# Mutating a minibinder against Protein MIX23

Target, Protein MIX23: MAAPSGGVNCEEFAEFQELLKVMRTIDDRIVHELNTTVPTASFAGKIDASQTCKQLYESLMAAHASRDRVIKNCIAQTSAVVKNLREEREKNLDDLTLLKQLRKEQTKLKWMQSELNVEEVVNDRSWKVFNERCRIHFKPPKNE

Starting binder: SPDMFAAISISVLAELLDQGTSPRIIRAALEINPPDVAAYILGIQRRIRRLRRRIERRIAELEQ

Folding the sequences together gives this model.
């Protein structure tokens, strides 16, 4: 059964991971645009470097927010399943099916949580490229 | 606005679908990042909509 939030299937880790791979490819394309468009924006005459950097900033923000939402939603759903299985196992300590289900979900939760660590690395690399290319053209708005 | 994000996203998703990425995954990604109203105003929404429809039709063909 597909997960109700955003069409993401949190129950099947392989599909969750494949979706993140696809979304990270979008992020990689944004970084490619930074590397190929911004350093030469002044030569084009058709593209304002400040406007281009603003659009790429907004694109990175959107891409990172979308991935963060997907990962955190699936972590929350899986954490709730783990909590329920722990409570059921406490009532039926001899039920090997419950134990196997609990271990499976705990492993999946651990793998999903590790995707946040991967996100931190990916996001830091993307923002580093953005700052190197765009800081002389665009200053991000303050967080208020 | 996220006009550029929508354009980049749709172009990448079309390429990945043609390269064999599962239609279910492409559909999920489309639903996460829908086109923005600002793209309408700037006149690029027509291209984005055409690409989105092409992807959706291709997904339907592959799932037959």
């Amino acid at each position: 059964m597909a997960a109700p939030s955003g069409g993401v299937n949190c129950e099947e880790f392989a599909e969750f991971q494949e979706l993140l791979k696809v979304m990270r490819t979008i992020d990689d394309r944004i970084v490619h645009e930074l590397n190929t468009t911004v350093p030469t924006a002044s030569f084009a005459g058709k593209i304002d470097a400040s406007q281009t950097c603003k659009q790429l900033y907004e694109s990175l923000m959107a891409a990172h927010a979308s991935r963060d939402r997907v990962i955190k939603n699936c972590i929350a759903q899986t954490s709730a399943v783990v909590k329920n299985l722990r409570e059921e196992r406490e009532k039926n300590l001899d039920d090997l099916t419950l134990l196997k289900q609990l271990r499976k979900e705990q492993t999946k939760l651990k793998w999903m949580q590790s995707e946040l660590n991967v996100e931190e690395v990916v996001n830091d690399r993307s923002w580093k490229v953005f700052n190197e290319r765009c800081r002389i053209h665009f200053k991000p708005p303050k967080n208020e | 606005s996220p006009d550029m994000f929508a354009a980049i996203s749709i172009s990448v998703l079309a390429e990945l679908l043609d390269q064999g990425t599962s239609p279910r995954i492409i559909r999920a990604a489309l639903e996460i990042n829908p086109p923005d109203v600002a793209a309408y105003i700037l006149g690029i929404q027509r291209r984005i909509r055409r690409l989105r429809r092409r992807i959706e039709r291709r997904i339907a063909e592959l799932e037959q």

Every structure and binding outcome described here was predicted computationally, not measured.

## 1. F5N

Binder F5, in helix 1, lay against target I26, S59, A62 and A63, with a backbone hydrogen bond to S59. The F5N mutant ranked far worse and could not be placed reliably. Small, polar asparagine probably could not replace an aromatic ring on this largely nonpolar patch.

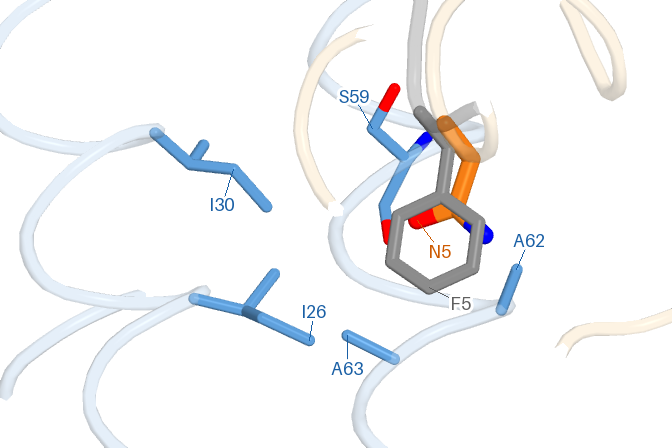
F5N near target I26, S59, A62 and A63, with the old side chain gray, the new one orange and target residues blue. Only one of the repeated predictions is pictured each time, with dashes for its possible hydrogen bonds; the text goes by what most predictions agree on, which may be fewer bonds.

## 2. A28E and I32L

In helix 2, binder A28 touched target L19, while binder I32 met target V8, L19, M23 and V70. Together, A28E and I32L were expected to reduce affinity greatly, and no dependable pose emerged. Burying a charge or reshaping a hydrophobic contact could each have been responsible.

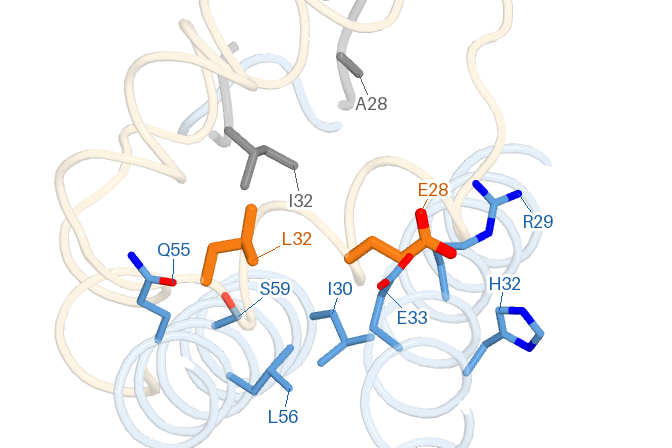
A28E and I32L, overlaid on the incumbent's pose, with target R29, E33, Q55 and L56.

## 3. I48V

I48V shortened a binder residue in helix 3 that had no stable target contact. The mutant ranked better and became the incumbent. Valine made no lasting contact either, so the interface did not explain the gain.

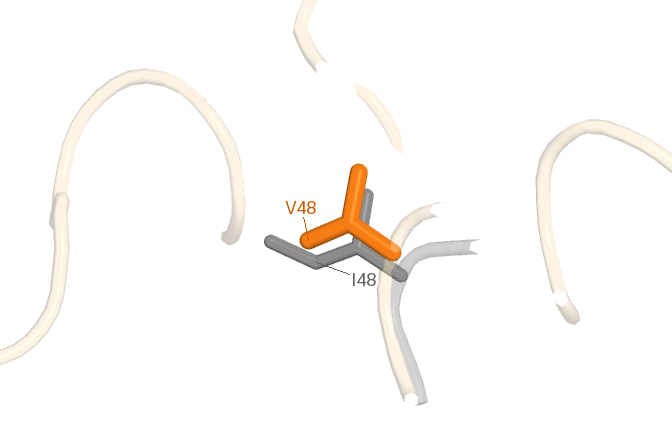
I48V, with no target residue close enough to draw.

## 4. I44L

Binder I44, also in helix 3, likewise lacked a steady target partner. I44L left the ranking about the same and was not kept. Leucine also stayed off the target, and its similar size and chemistry probably changed little.

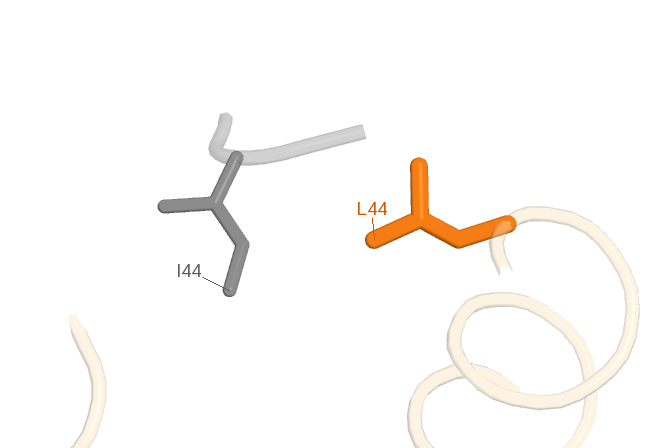
I44L, with the old binder overlaid on the new pose and no target residue nearby.

## 5. F5T, V12Q and I32L

Binder F5 covered the patch around target A62, binder V12 met target T25, I26 and R29, and binder I32 sat by target L19 and M23. With F5T, V12Q and I32L, the design ranked far worse, and its placement was uncertain. Making hydrophobic contact residues polar was a plausible cause, though no mutation was isolated.

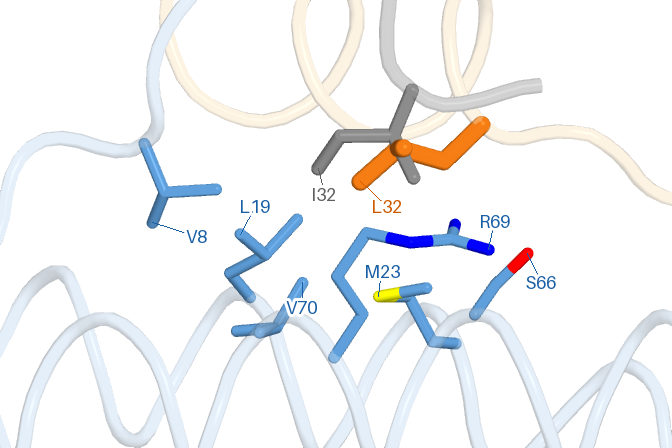
I32L among target V8, L19, M23 and V70.

## 6. M4R and A39G

Binder M4, in helix 1, rested on target Q55 and L56, whereas binder loop residue A39 had no persistent contact. M4R with A39G ranked worse. The binder adopted a different pose, in which R4 only grazed target R125. Losing methionine's packing or loosening the loop with glycine may have contributed.

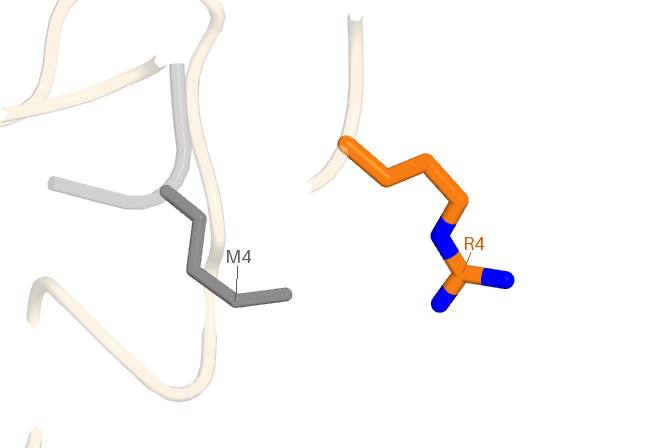
M4R, with the old binder overlaid on the new pose and no target residue nearby.

## 7. F5W and I25H

F5W enlarged the binder ring beside target S59, A62 and A63, and I25H replaced a helix 2 residue touching target E15, E18, L19 and V22. The pair was expected to reduce affinity sharply. No trustworthy pose was available, but tryptophan may have been too bulky, or histidine too polar.

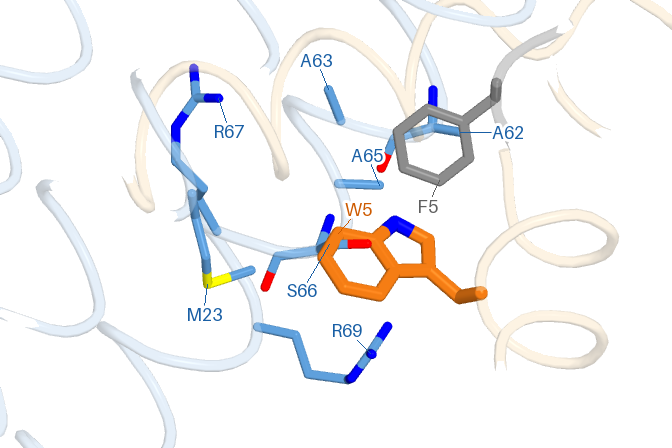
F5W, overlaid on the incumbent's pose, near target M23, A62, A63 and S66.

## 8. S1T, P2S and F5I

Binder S1 brushed target Q55, binder P2 had no regular partner, and binder F5 occupied its patch around target A62. Combining S1T, P2S and F5I ranked worse. T1 skimmed target Q55 and E58, S2 stayed free, and I5 packed only against target S59. Binder N33 also lost its hydrogen bond to target S66. Isoleucine seemingly covered less than the ring had.

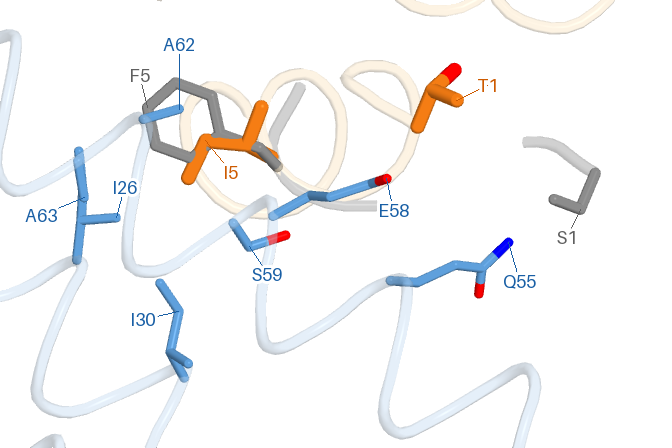
F5I and S1T with target I26, Q55, E58, S59 and A62.

## 9. M4R, E31A and A39G

Binder M4 contacted target Q55 and L56, and binder A39 had no steady partner. Binder E31, in helix 2, lay against target G6 and hydrogen-bonded to the backbone of target G7. M4R, E31A and A39G together ranked better, and all were carried forward.

R4 formed a salt bridge with target E33, hydrogen-bonded to Q55 and packed against Q55 and L56, as arginine's long stem and charged tip allow. A31 only brushed target G6, and G39 remained free. Since mutant 6 differed only in lacking E31A, that mutation made the difference in this background, perhaps by favoring a pose that suited R4.

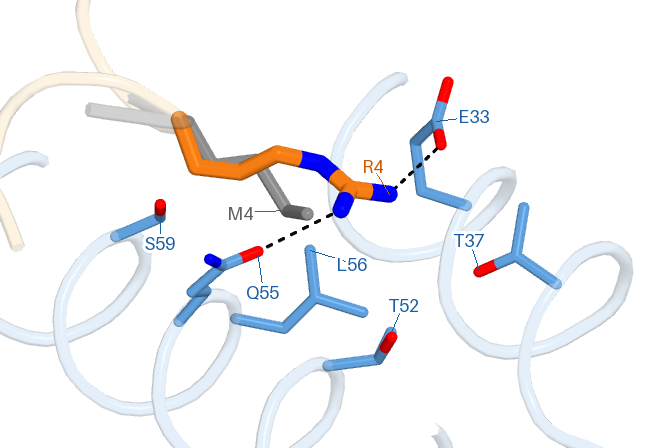
M4R with target E33, Q55 and L56.

## 10. Q19R and R52L

Neither binder Q19 in helix 1 nor binder R52 in helix 3 consistently touched the target. Q19R with R52L was expected to enhance affinity, giving a new incumbent. Both positions remained out of contact, but binder S9 now met target I26, and binder I32 gained a backbone hydrogen bond to target R69. The benefit was presumably indirect.

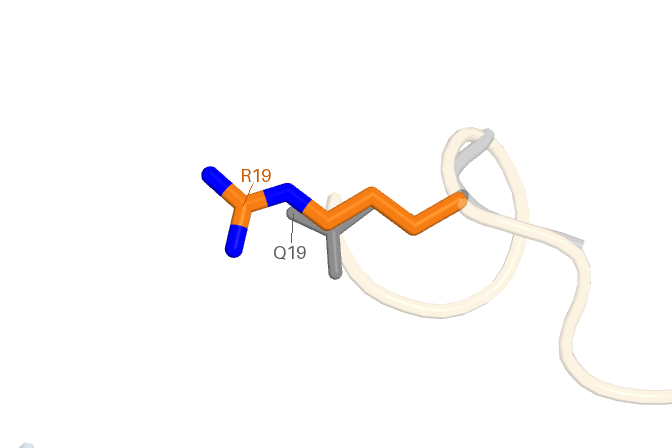
Q19R, with no target residue within drawing range.

## 11. P2E and F5I

Binder P2 had no stable contact, while binder F5 lay on target S59, A62 and A63. The P2E and F5I mutant ranked far worse. E2 touched target Q55, and I5 moved onto target Q55 and L56. Binder R4 lost those partners and hydrogen-bonded to target T37, while binder I32 gained target S66. These contacts apparently could not replace the ring's, although P2E may have shared the blame.

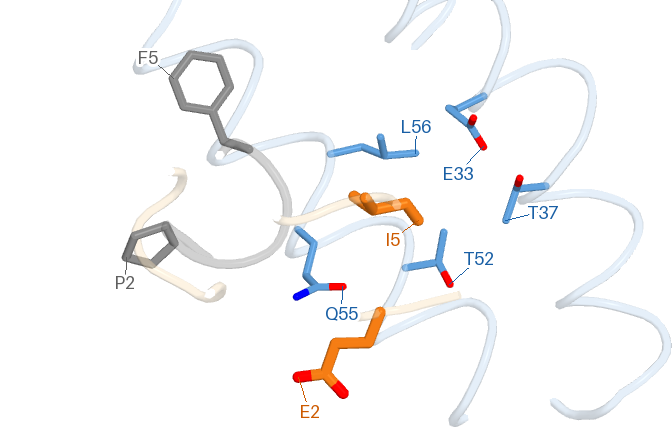
F5I and P2E near target T37, Q55 and L56, with the old binder overlaid on the new pose.

## 12. I41P and L51K

Binder I41, in a loop, and L51, in helix 3, both lacked lasting target contacts. I41P plus L51K ranked better and replaced the incumbent. Neither new residue engaged the target, but binder F5 shifted onto target E33, T52 and L56, while binder R4 left target Q55 and L56. Proline may have stiffened the loop, or lysine may have suited solvent exposure.

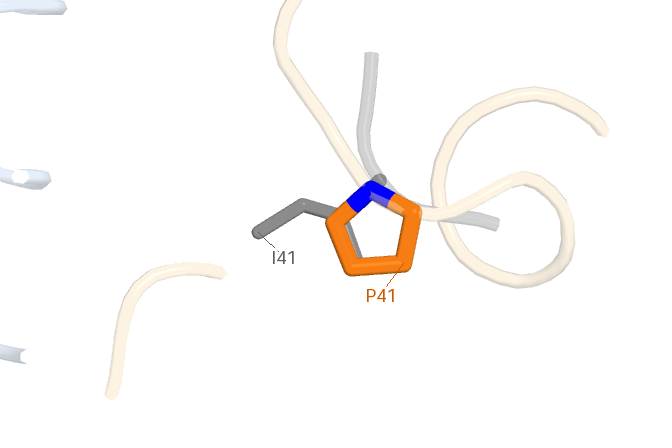
I41P, with the old binder overlaid on the new pose and no target residue nearby.

## 13. S9Q and E15D

In helix 1, binder S9 touched target I26, and binder E15 formed a salt bridge with target R29. S9Q with E15D left expected affinity essentially unchanged, so the incumbent stayed. Q9 still met target I26, but the shorter D15 lost the bridge. Binder F5 traded target E33 for I30 and Q55, and binder L16 left target T25. The bridge was perhaps dispensable, or its loss offset.

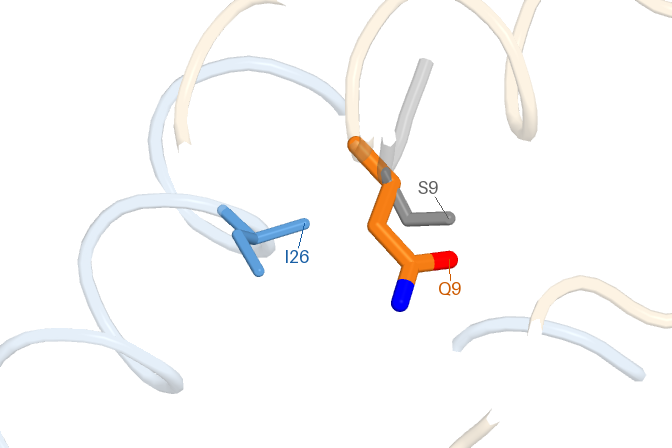
S9Q beside target I26.

## 14. A29Q

Binder A29, in helix 2, lightly touched target L19, V22 and M23. A29Q was expected to reduce affinity greatly. Q29 reached target I26, binder F5 lost target E33, T52 and L56, and binder R4 returned to target Q55 and L56. A longer, polar side chain probably crowded this hydrophobic space and shifted the binder.

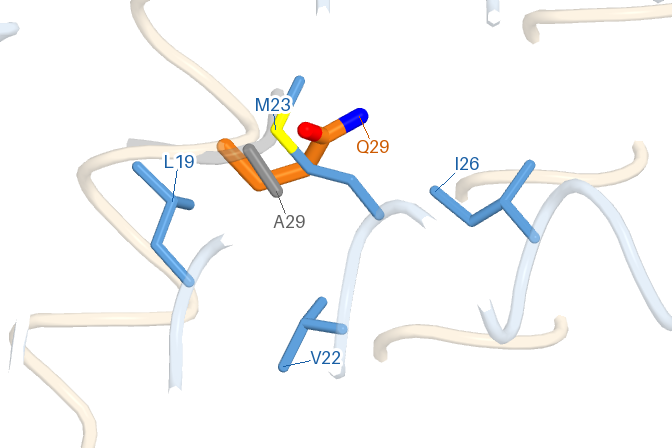
A29Q facing target L19, V22, M23 and I26.

## 15. R4V and V12I

Binder R4 held a salt bridge to target E33, and binder V12 rested on target T25, I26 and R29. R4V with V12I ranked about level with the incumbent and was not retained. V4 had no steady contact, while I12 kept target I26 and R29. Binder F5 exchanged target E33 for I30, and binder I8 and S9 lost target R29 and I26, respectively. This bridge also seemed nonessential, unless V12I compensated.

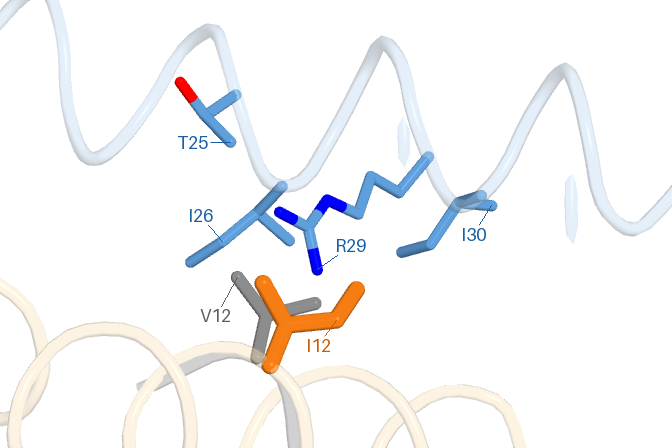
V12I with target T25, I26, R29 and I30.

## 16. L13I, L16F and R27A

In helix 1, binder L13 met target I26, and binder L16 met target V22 and T25. Binder R27, in helix 2, had no consistent partner. Together, L13I, L16F and R27A ranked worse. I13 only grazed target V22, F16 added target K21, and A27 brushed target S5, while binder I25 lost target V22. The altered shapes probably disturbed the packing between neighboring side chains.

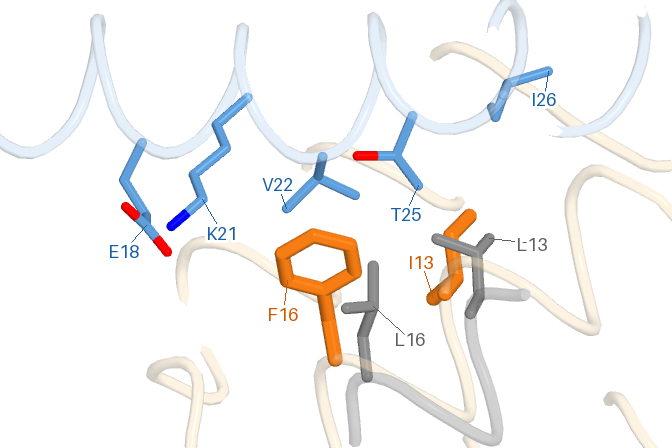
L16F and L13I with target K21, V22, T25 and I26.

## What the predictions favor

Mutant 12 was the best design and ranked far better than the start. It carried M4R, Q19R, E31A, A39G, I41P, I48V, L51K and R52L, and its interface was predicted with confidence.

Final binder: SPDRFAAISISVLAELLDRGTSPRIIRAALAINPPDVAGYPLGIQRRVRRKLRRIERRIAELEQ

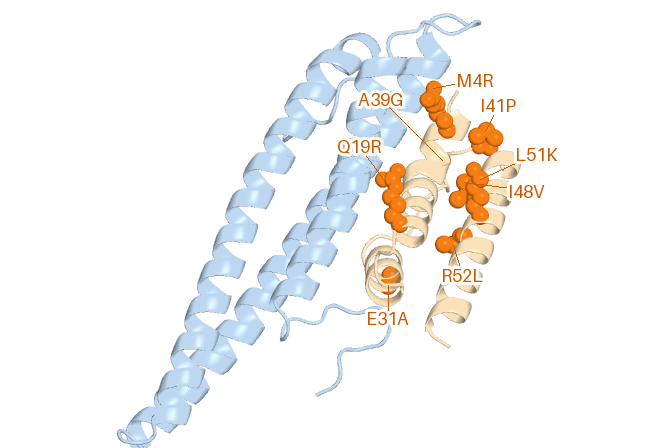
The final complex, with the target pale blue, the binder pale orange and side chains differing from the start as orange spheres.

The predictions favor a closely fitted hydrophobic face on binder helices 1 and 2. Aliphatic I8, V12, L13 and L16 covered target V22, T25, I26, R29 and I30, while binder I25, A28 and I32 gathered around target L19. Phenylalanine appears preferred at binder position 5, where it ended against target E33, T52 and L56. Every mutant replacing it ranked worse or far worse, although only F5N tested it alone. Small alanine is favored at binder position 29 and, alongside R4 and G39, at position 31.

Salt bridges joined binder R4, E15 and R24 to target E33, R29 and E15, respectively, but mutants lacking either of the first two ranked about the same. Positions outside the interface also deserve attention, since several gains arose there. Above all, the predictions favor keeping polar, charged or oversized replacements out of the hydrophobic face.